# Side-chain swaps in a nanobody against CutA

A tryptophan on a β-strand is the landmark of this site on the divalent-cation tolerance protein CutA from a Gemmatimonadota bacterium. The surrounding surface combines strands, helices and loops, and is dotted with glutamates.

Target sequence: MPGTEVVTVFVTAPGKEPALALARQVVEESLAACGNVIPNVTSVFRWDEKVNVEEEVLLMLKTSAVKSPALIARVAELHTYEVPEVLSVPVEDGFGPYLDWVHECTSGEAPPAPSVEKFDGRQ

Starting nanobody (VHH) sequence: EVQLVESGGGLVQPGRSLTLSCAASGSITSKKSMGWYRQAPGKQRELVAAIKNTVILYADSVKGRFTISRDNAKNSIYLQMNSLRPEDTALYYCARNGVREWSDAYWGQGTQVTVSS

Backbone model:
Amino acid sequence: MPGTEVVTVFVTAPGKEPALALARQVVEESLAACGNVIPNVTSVFRWDEKVNVEEEVLLMLKTSAVKSPALIARVAELHTYEVPEVLSVPVEDGFGPYLDWVHECTSGEAPPAPSVEKFDGRQ
Amino acid sequence: EVQLVESGGGLVQPGRSLTLSCAASGSITSKKSMGWYRQAPGKQRELVAAIKNTVILYADSVKGRFTISRDNAKNSIYLQMNSLRPEDTALYYCARNGVREWSDAYWGQGTQVTVSS
Repeated sequence: MPGTEVVTVFVTAPGKEPALALARQVVEESLAACGNVIPNVTSVFRWDEKVNVEEEVLLMLKTSAVKSPALIARVAELHTYEVPEVLSVPVEDGFGPYLDWVHECTSGEAPPAPSVEKFDGRQ
Repeated sequence: EVQLVESGGGLVQPGRSLTLSCAASGSITSKKSMGWYRQAPGKQRELVAAIKNTVILYADSVKGRFTISRDNAKNSIYLQMNSLRPEDTALYYCARNGVREWSDAYWGQGTQVTVSS
């Protein structure tokens, strides 16, 4: 069976504010439908000849498979780390209307500059 | 190694502008991720703005009011702060952001910005 053509992109960030800034930017650019910022992540990794333990934040972005390469590249550009963790994982199945919404959010063109326009359903 | 020295902080009235400068002792290239962070008393240090190559990221709270820039000839980064508000009061730090992790960042000593009438 083919997949949903939706992916989740996982990003670790040094704190809530950089994670939020990343999420807002890529959602505004229609590269992702949404992002979840998950605090209190403990990262364990080898770096500089030792095992390190750091407090970080996990950002989960949802996008279409078509937009995933552009999203990954954009997150890497925006990220404060020079070599950030940005990994995509395919979504095998999901609630149909939610999956449709992800495709709708990532099929449009974003303006090239920031917009202050009122949002859709509420104005 | 990189040493970072901030300057330009001070006391200003709400609505006014201020420019922060950060001079680096080592070479700052367009590939290095540099940033401005701030910390108010009793709060955690938070991102204000970051620049990597030509790509810039702003915290939501300052977007549209603050501008980060880099001058490679002067080995410096700047933060132009317009329309200052009392909630912008904090110790502002210049940083060379980490390569892979937070703990390998280099920090300046901080410069105080106080916005009060």

All structures and binding effects here are computed, and only experiments could confirm them. Numbering runs sequentially along each chain rather than by an antibody scheme. Each round makes one swap in the template, meaning the best design so far.

## Round 1: asparagine in place of Lys32

Asparagine in place of Lys32, in CDR1, is likely beneficial for binding. The starting nanobody has no reliable placement on CutA, whereas this variant docks with Asn32 hydrogen-bonded to the target's loop residue Glu82. Lysine might seem the natural partner for a glutamate, so reach and geometry probably matter more here than charge. The variant becomes the template.

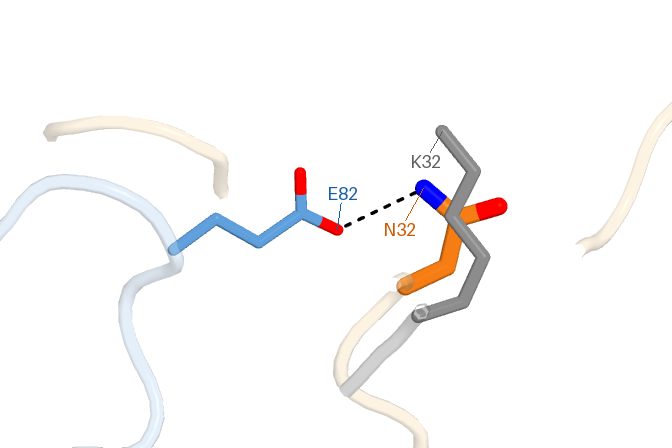
Asparagine in place of Lys32 beside target Glu82, with the old side chain gray, the new one orange and target residues blue. The close-ups each come from a single predicted structure, whose polar contacts are dashed; the text goes by what most predictions agree on, which may be fewer bonds.

## Round 2: glutamine in place of Asn97

Predicted binding deteriorates sharply with glutamine in place of Asn97, in CDR3. Asn97 rests against target Thr80, but the variant cannot be placed with confidence. Glutamine keeps the amide and adds a methylene, which suggests little room for extra length. Asn97 stays.

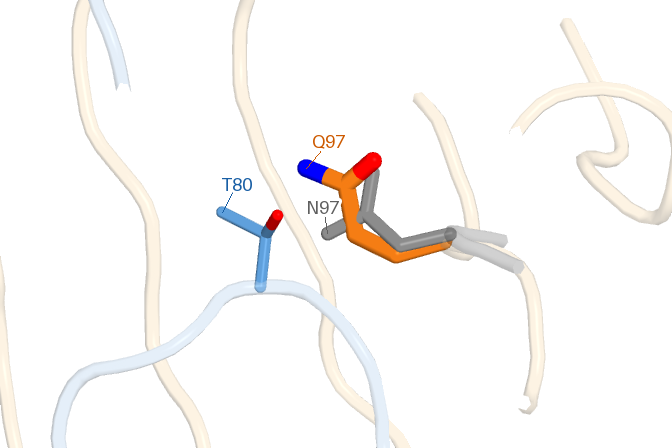
Glutamine in place of Asn97, with target Thr80.

## Round 3: glutamine in place of Lys52

With glutamine in place of Lys52, in CDR2, binding is expected to fall far below the template's. Lys52 hydrogen-bonds to the backbone of target Ala76, His79 and Tyr81, where a helix runs into a loop. The variant has no dependable pose. Carbonyl oxygens at a helix end suit a positive ammonium group, which a shorter, neutral amide probably cannot replace. Lys52 is kept.

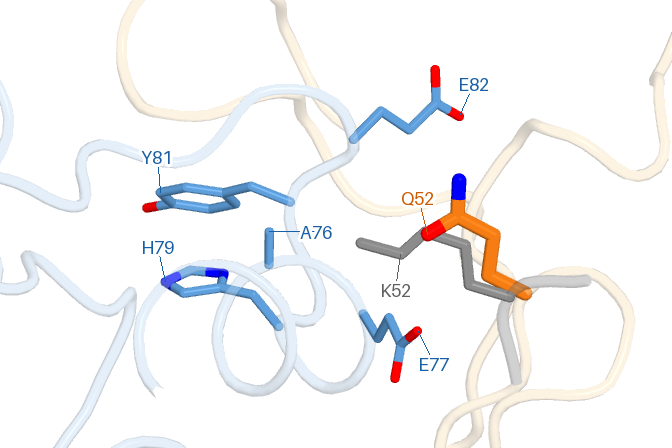
Glutamine in place of Lys52, laid onto the template's pose, with target Ala76, Glu77, His79, Tyr81 and Glu82.

## Round 4: serine in place of Gly98

Serine in place of Gly98, in CDR3, is likely very detrimental to binding. Gly98 forms a backbone-to-backbone hydrogen bond with target Glu82, and with serine the docking becomes uncertain. Glycine can adopt backbone angles that other residues resist, and this close approach may rely on them. The template is unchanged.

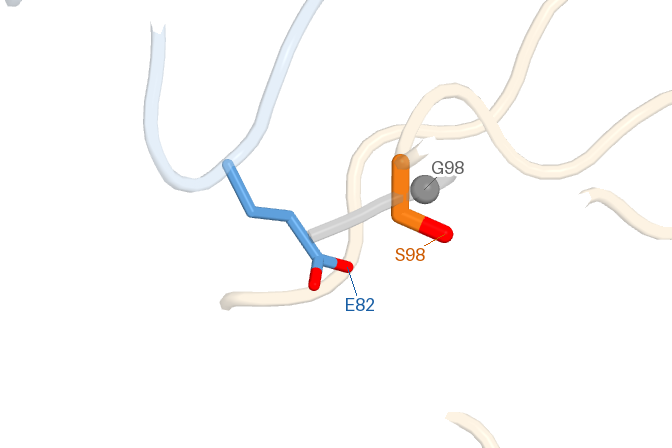
Serine in place of Gly98, with target Glu82.

## Round 5: glutamine in place of Asp104

Modelled binding improves with glutamine in place of Asp104, in CDR3. Both side chains lie against the target's tryptophan, Trp47, so the contacts alone do not explain the gain. A neutral amide may be easier than a carboxylate to shield from water beside an aromatic ring. Gln104 joins the template.

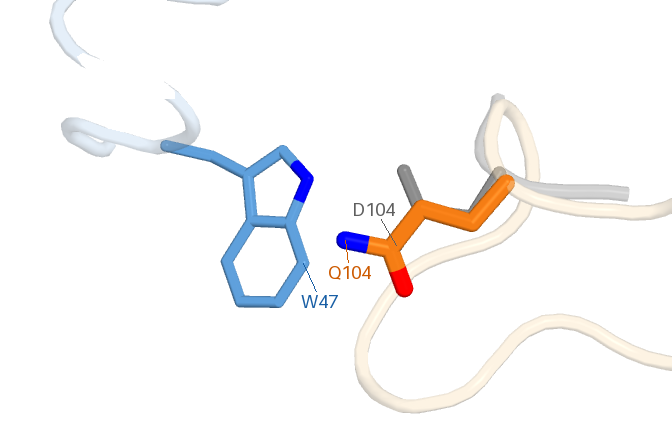
Glutamine in place of Asp104, with target Trp47.

## Round 6: threonine in place of Asn97

With threonine in place of Asn97, binding is expected to drop steeply. The CDR3 asparagine's fit against target Thr80 gives way to an unresolved docking. Since a longer amide and a shorter, branched alcohol both fare badly, the position seems to need asparagine's particular shape and polarity. Asn97 remains.

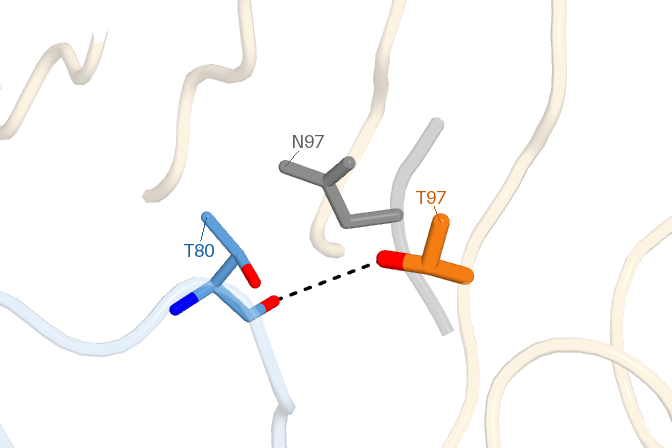
Threonine in place of Asn97, with target Thr80.

## Round 7: alanine in place of Ser33

Alanine in place of Ser33, in CDR1, is likely to harm binding severely. The serine hydroxyl hydrogen-bonds to the backbone of target Thr80, while its own backbone bonds to target Glu82. Alanine lacks only the hydroxyl, yet no convincing complex emerges, suggesting that this small group helps anchor CDR1. Ser33 stays.

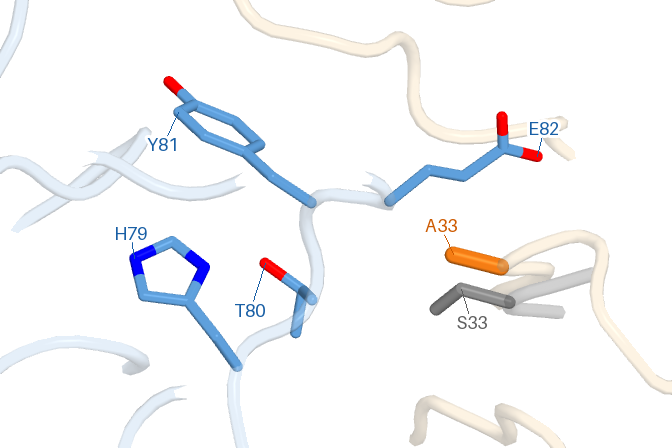
Alanine in place of Ser33, with target His79, Thr80, Tyr81 and Glu82.

## Round 8: leucine in place of Gly98

Computed binding deteriorates with leucine in place of Gly98. This CDR3 leucine keeps the backbone bond to target Glu82, adds one to Val83, and leans on Trp47 and Glu82. However, the nanobody shifts. Among other changes, its Leu57 gains contact with target Pro18 and Thr80, while its Leu47 leaves Pro18 and its Lys52 leaves target Glu77.

New local contacts apparently need not pay for a disturbed fit elsewhere. Leucine costs less than serine did, so bulk alone cannot explain the preference for glycine, which is retained.

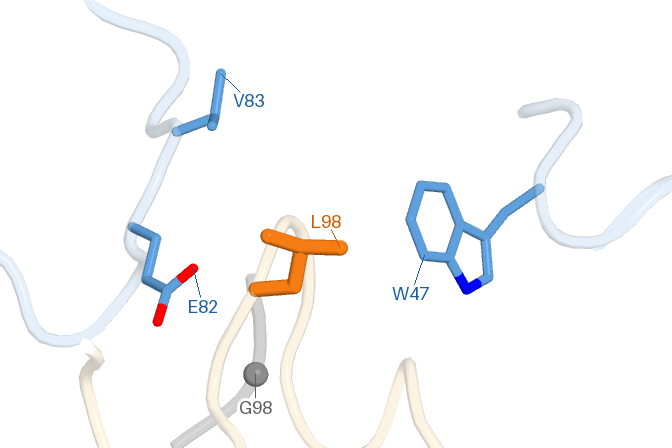
Leucine in place of Gly98, with target Trp47, Glu82 and Val83.

## Round 9: histidine in place of Asn32

With histidine in place of Asn32, in CDR1, binding is expected to decrease greatly. Asn32 hydrogen-bonds to target Glu82, whereas histidine, like the original lysine, leaves the nanobody without a trustworthy placement. Both can donate hydrogen bonds, so asparagine's compactness is the more plausible advantage. Asn32 is kept.

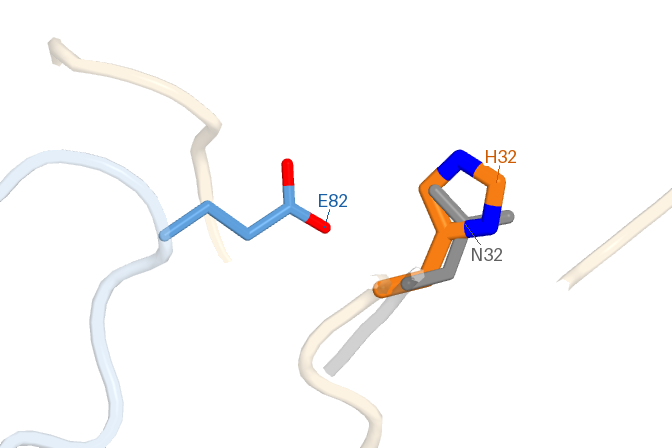
Histidine in place of Asn32, with target Glu82.

## Round 10: serine in place of Glu101

Serine in place of Glu101, in CDR3, is likely to help binding. The glutamate touches target Phe45 but holds a negative charge near target Glu54 and Glu56. Serine keeps the Phe45 contact and hydrogen-bonds to Glu54, probably turning repulsion into attraction.

Nearby, binder Val99 gains contact with target Trp47, binder Arg100 leaves target Val83, and the backbones of binder Trp102 and Ser103 lose their bonds to Glu54. Ser101 is carried forward.

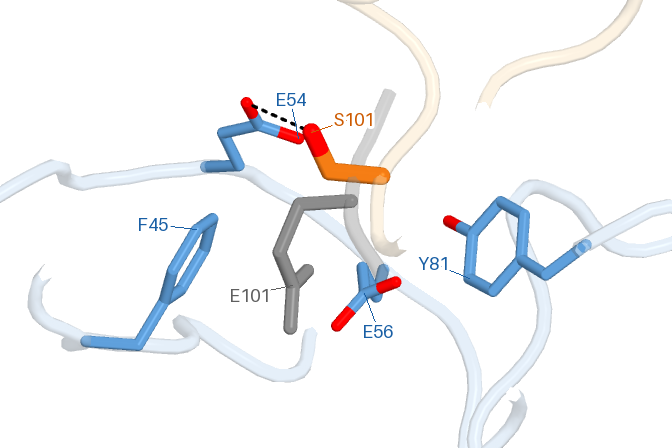
Serine in place of Glu101, with target Phe45, Glu54, Glu56 and Tyr81.

## Round 11: serine in place of Arg96

Predicted binding worsens drastically with serine in place of Arg96, at the base of CDR3. Arg96 forms a salt bridge with target Glu82, and the variant finds no well-defined pose. Serine has neither the charge nor the reach for that pairing, which probably contributes to the loss. Arg96 stays.

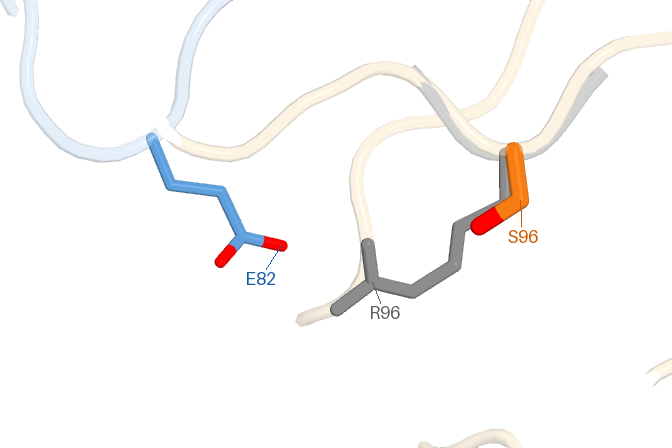
Serine in place of Arg96, with target Glu82.

## Round 12: leucine in place of Trp102

With leucine in place of Trp102, in CDR3, binding is expected to increase. Both residues sit against target Pro14. The hydrogen bond from this position's backbone to target Tyr81 disappears, while the binder's framework Leu47 gains contact with target Thr80. A smaller hydrophobic group may cover the proline adequately while letting the nanobody settle better. Leu102 enters the template.

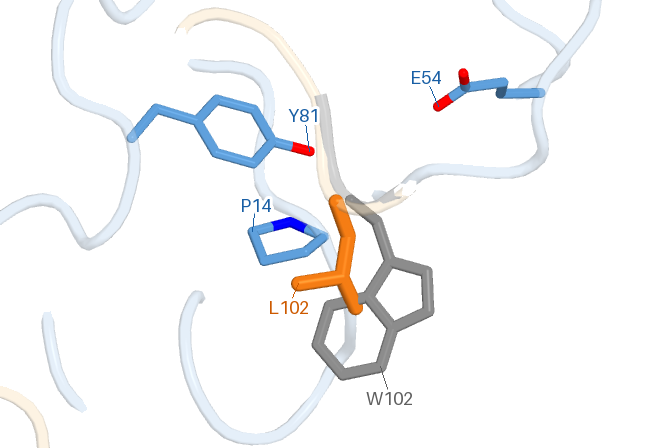
Leucine in place of Trp102, with target Pro14, Glu54 and Tyr81.

## Round 13: proline in place of Val99

Proline in place of Val99, in CDR3, is likely detrimental to binding. Valine nestles against target Trp47, Glu82 and Val83, and pairs with the backbone of Glu82 and Val83. Proline keeps backbone pairing in the model but loses the packing against Val83. Binder Ser33 and Gly98 also lose their backbone bonds to Glu82, and binder Leu47 leaves target Thr80. The rigid ring may distort the surrounding fit, and Val99 remains.

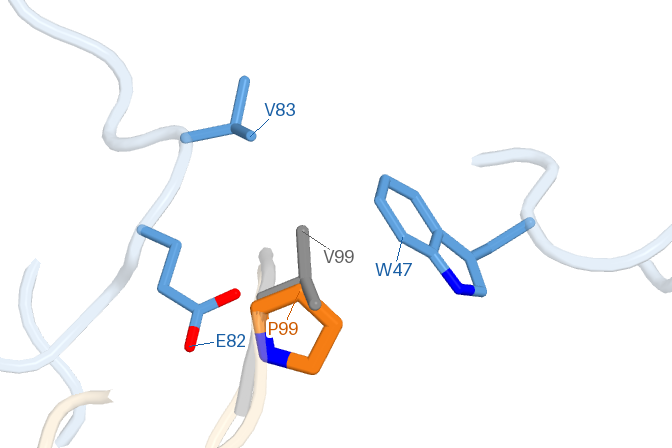
Proline in place of Val99, with target Trp47, Glu82 and Val83.

## Round 14: histidine in place of Gln104

Modelled binding declines with histidine in place of Gln104. Either CDR3 side chain lies against target Trp47, so the contacts offer no clear reason. Flexible glutamine may adapt to the indole better than a stiff imidazole does. The template keeps Gln104.

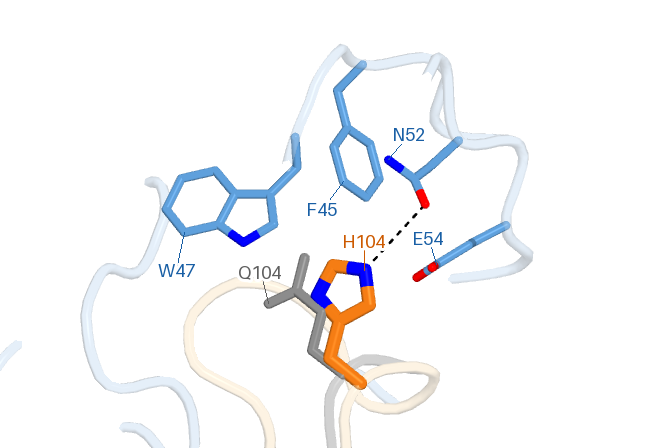
Histidine in place of Gln104, with target Phe45, Trp47, Asn52 and Glu54.

## Round 15: aspartate in place of Leu57

With aspartate in place of Leu57, in CDR2, binding is expected to weaken greatly. Leucine covers Ala21 and Leu22 on a target helix, whereas aspartate makes no lasting contact. Binder Leu47 also parts from target Pro18 and Thr80, and binder Lys52 from target Glu77. A carboxylate is costly to bury, so it probably stays in water and leaves this nonpolar patch uncovered. Leu57 is retained.

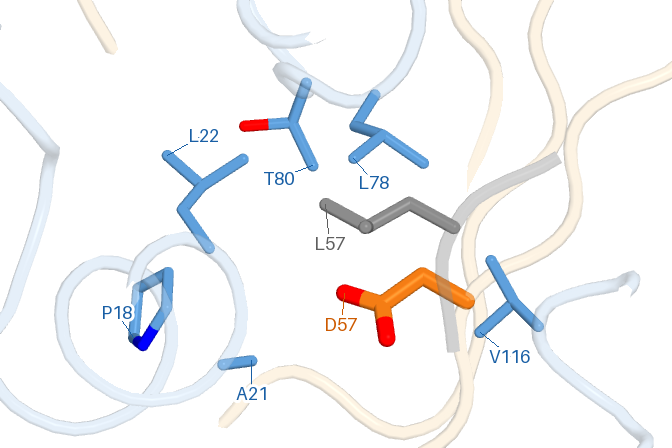
Aspartate in place of Leu57, with target Pro18, Ala21, Leu22, Leu78, Thr80 and Val116.

## Round 16: isoleucine in place of Gln104

Isoleucine in place of Gln104, in CDR3, is likely highly unfavorable for binding. Glutamine rests on target Trp47, but isoleucine only grazes it. Elsewhere, binder Asn32 loses its hydrogen bond to target Glu82, and contacts rearrange around target Glu17, Pro18 and Thr80. Hydrophobicity alone seems insufficient here, perhaps because a side chain branched near the backbone reaches the ring poorly. Gln104 stays.

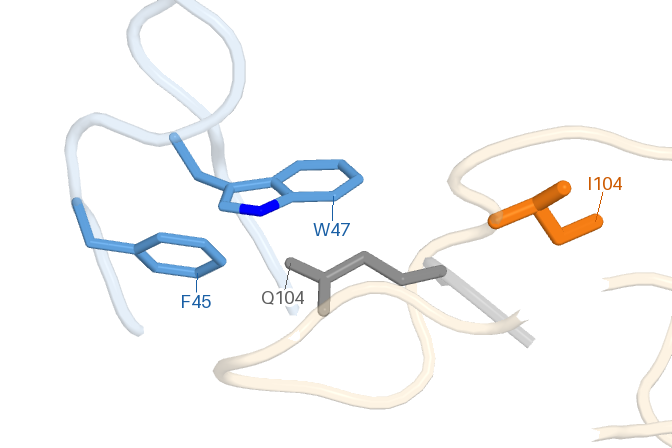
Isoleucine in place of Gln104, with target Phe45 and Trp47.

## Round 17: leucine in place of Arg96

Computed binding deteriorates with leucine in place of Arg96. The CDR3 salt bridge to target Glu82 goes, leucine finds no consistent partner, and binder Leu47 loses touch with target Thr80. The penalty is milder than serine's, possibly because leucine's bulk supports the loop, although the template has also changed since then. Both results point to the value of the charge pair, and Arg96 is kept.

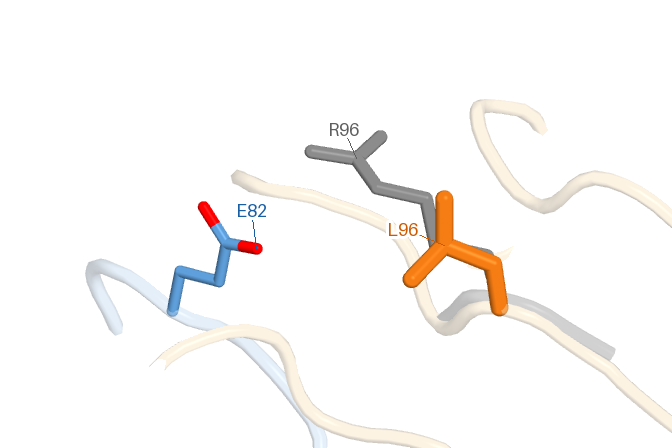
Leucine in place of Arg96, with target Glu82.

## Round 18: valine in place of Ala59

With valine in place of Ala59, in CDR2, binding is expected to rise above the template's. Alanine has no persistent contact with CutA, while valine reaches Glu17 on a target helix. Glutamate has a nonpolar stem, and valine's extra methyl groups plausibly fill a gap beside it. Val59 is adopted.

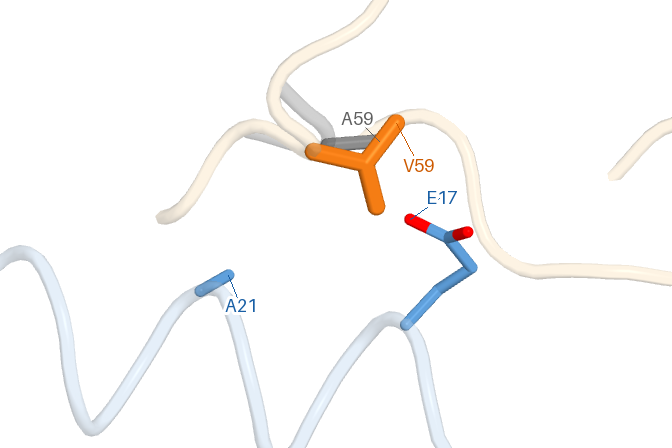
Valine in place of Ala59, with target Glu17 and Ala21.

## The resulting design

The best design carries Asn32, Val59, Ser101, Leu102 and Gln104. It is predicted to bind far better than the starting nanobody, with a confidently modelled interface.

Final sequence: EVQLVESGGGLVQPGRSLTLSCAASGSITSKNSMGWYRQAPGKQRELVAAIKNTVILYVDSVKGRFTISRDNAKNSIYLQMNSLRPEDTALYYCARNGVRSLSQAYWGQGTQVTVSS

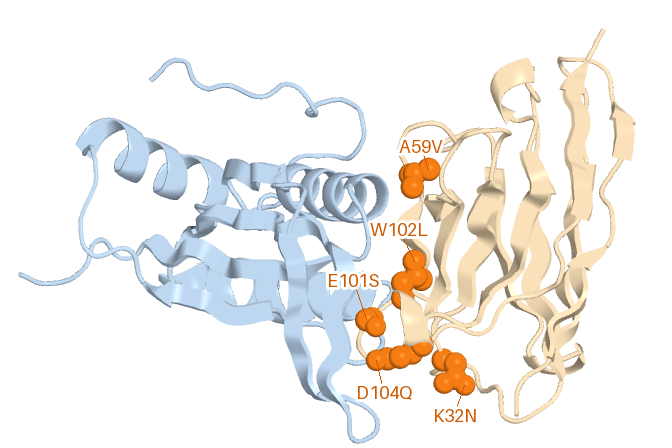
The whole final complex, with the target pale blue, the binder pale orange and side chains that differ from the start as orange spheres.

## What CutA wants from a binder

The predictions favor a precise polar fit around the target loop from His79 to Val83. Target Glu82 takes a compact amide from binder Asn32, a positive charge from Arg96, and backbone pairing from Gly98 and Val99. The binder's Ser33 hydroxyl and Lys52 ammonium engage the nearby target backbone, while its Asn97 fits against target Thr80.

Around this core, the models prefer moderate hydrophobic side chains: binder Leu57 on target Ala21 and Leu22, Val59 on target Glu17, and Leu102 on target Pro14. Neutral polar residues suit the strands, with binder Gln104 on target Trp47 and Ser101 bonded to target Glu54. Salt bridges from binder Asp60, Lys63 and Arg100 to target Arg24, Glu28 and Glu56, respectively, also appear, though no swap tests them.

The predictions disfavor acidic side chains at binder positions 57, 101 and 104, loss of positive charge at 52 or 96, proline at 99, and histidine or isoleucine at 104. At 32, 33, 97 and 98, even modest changes in shape carry a large predicted cost in binding.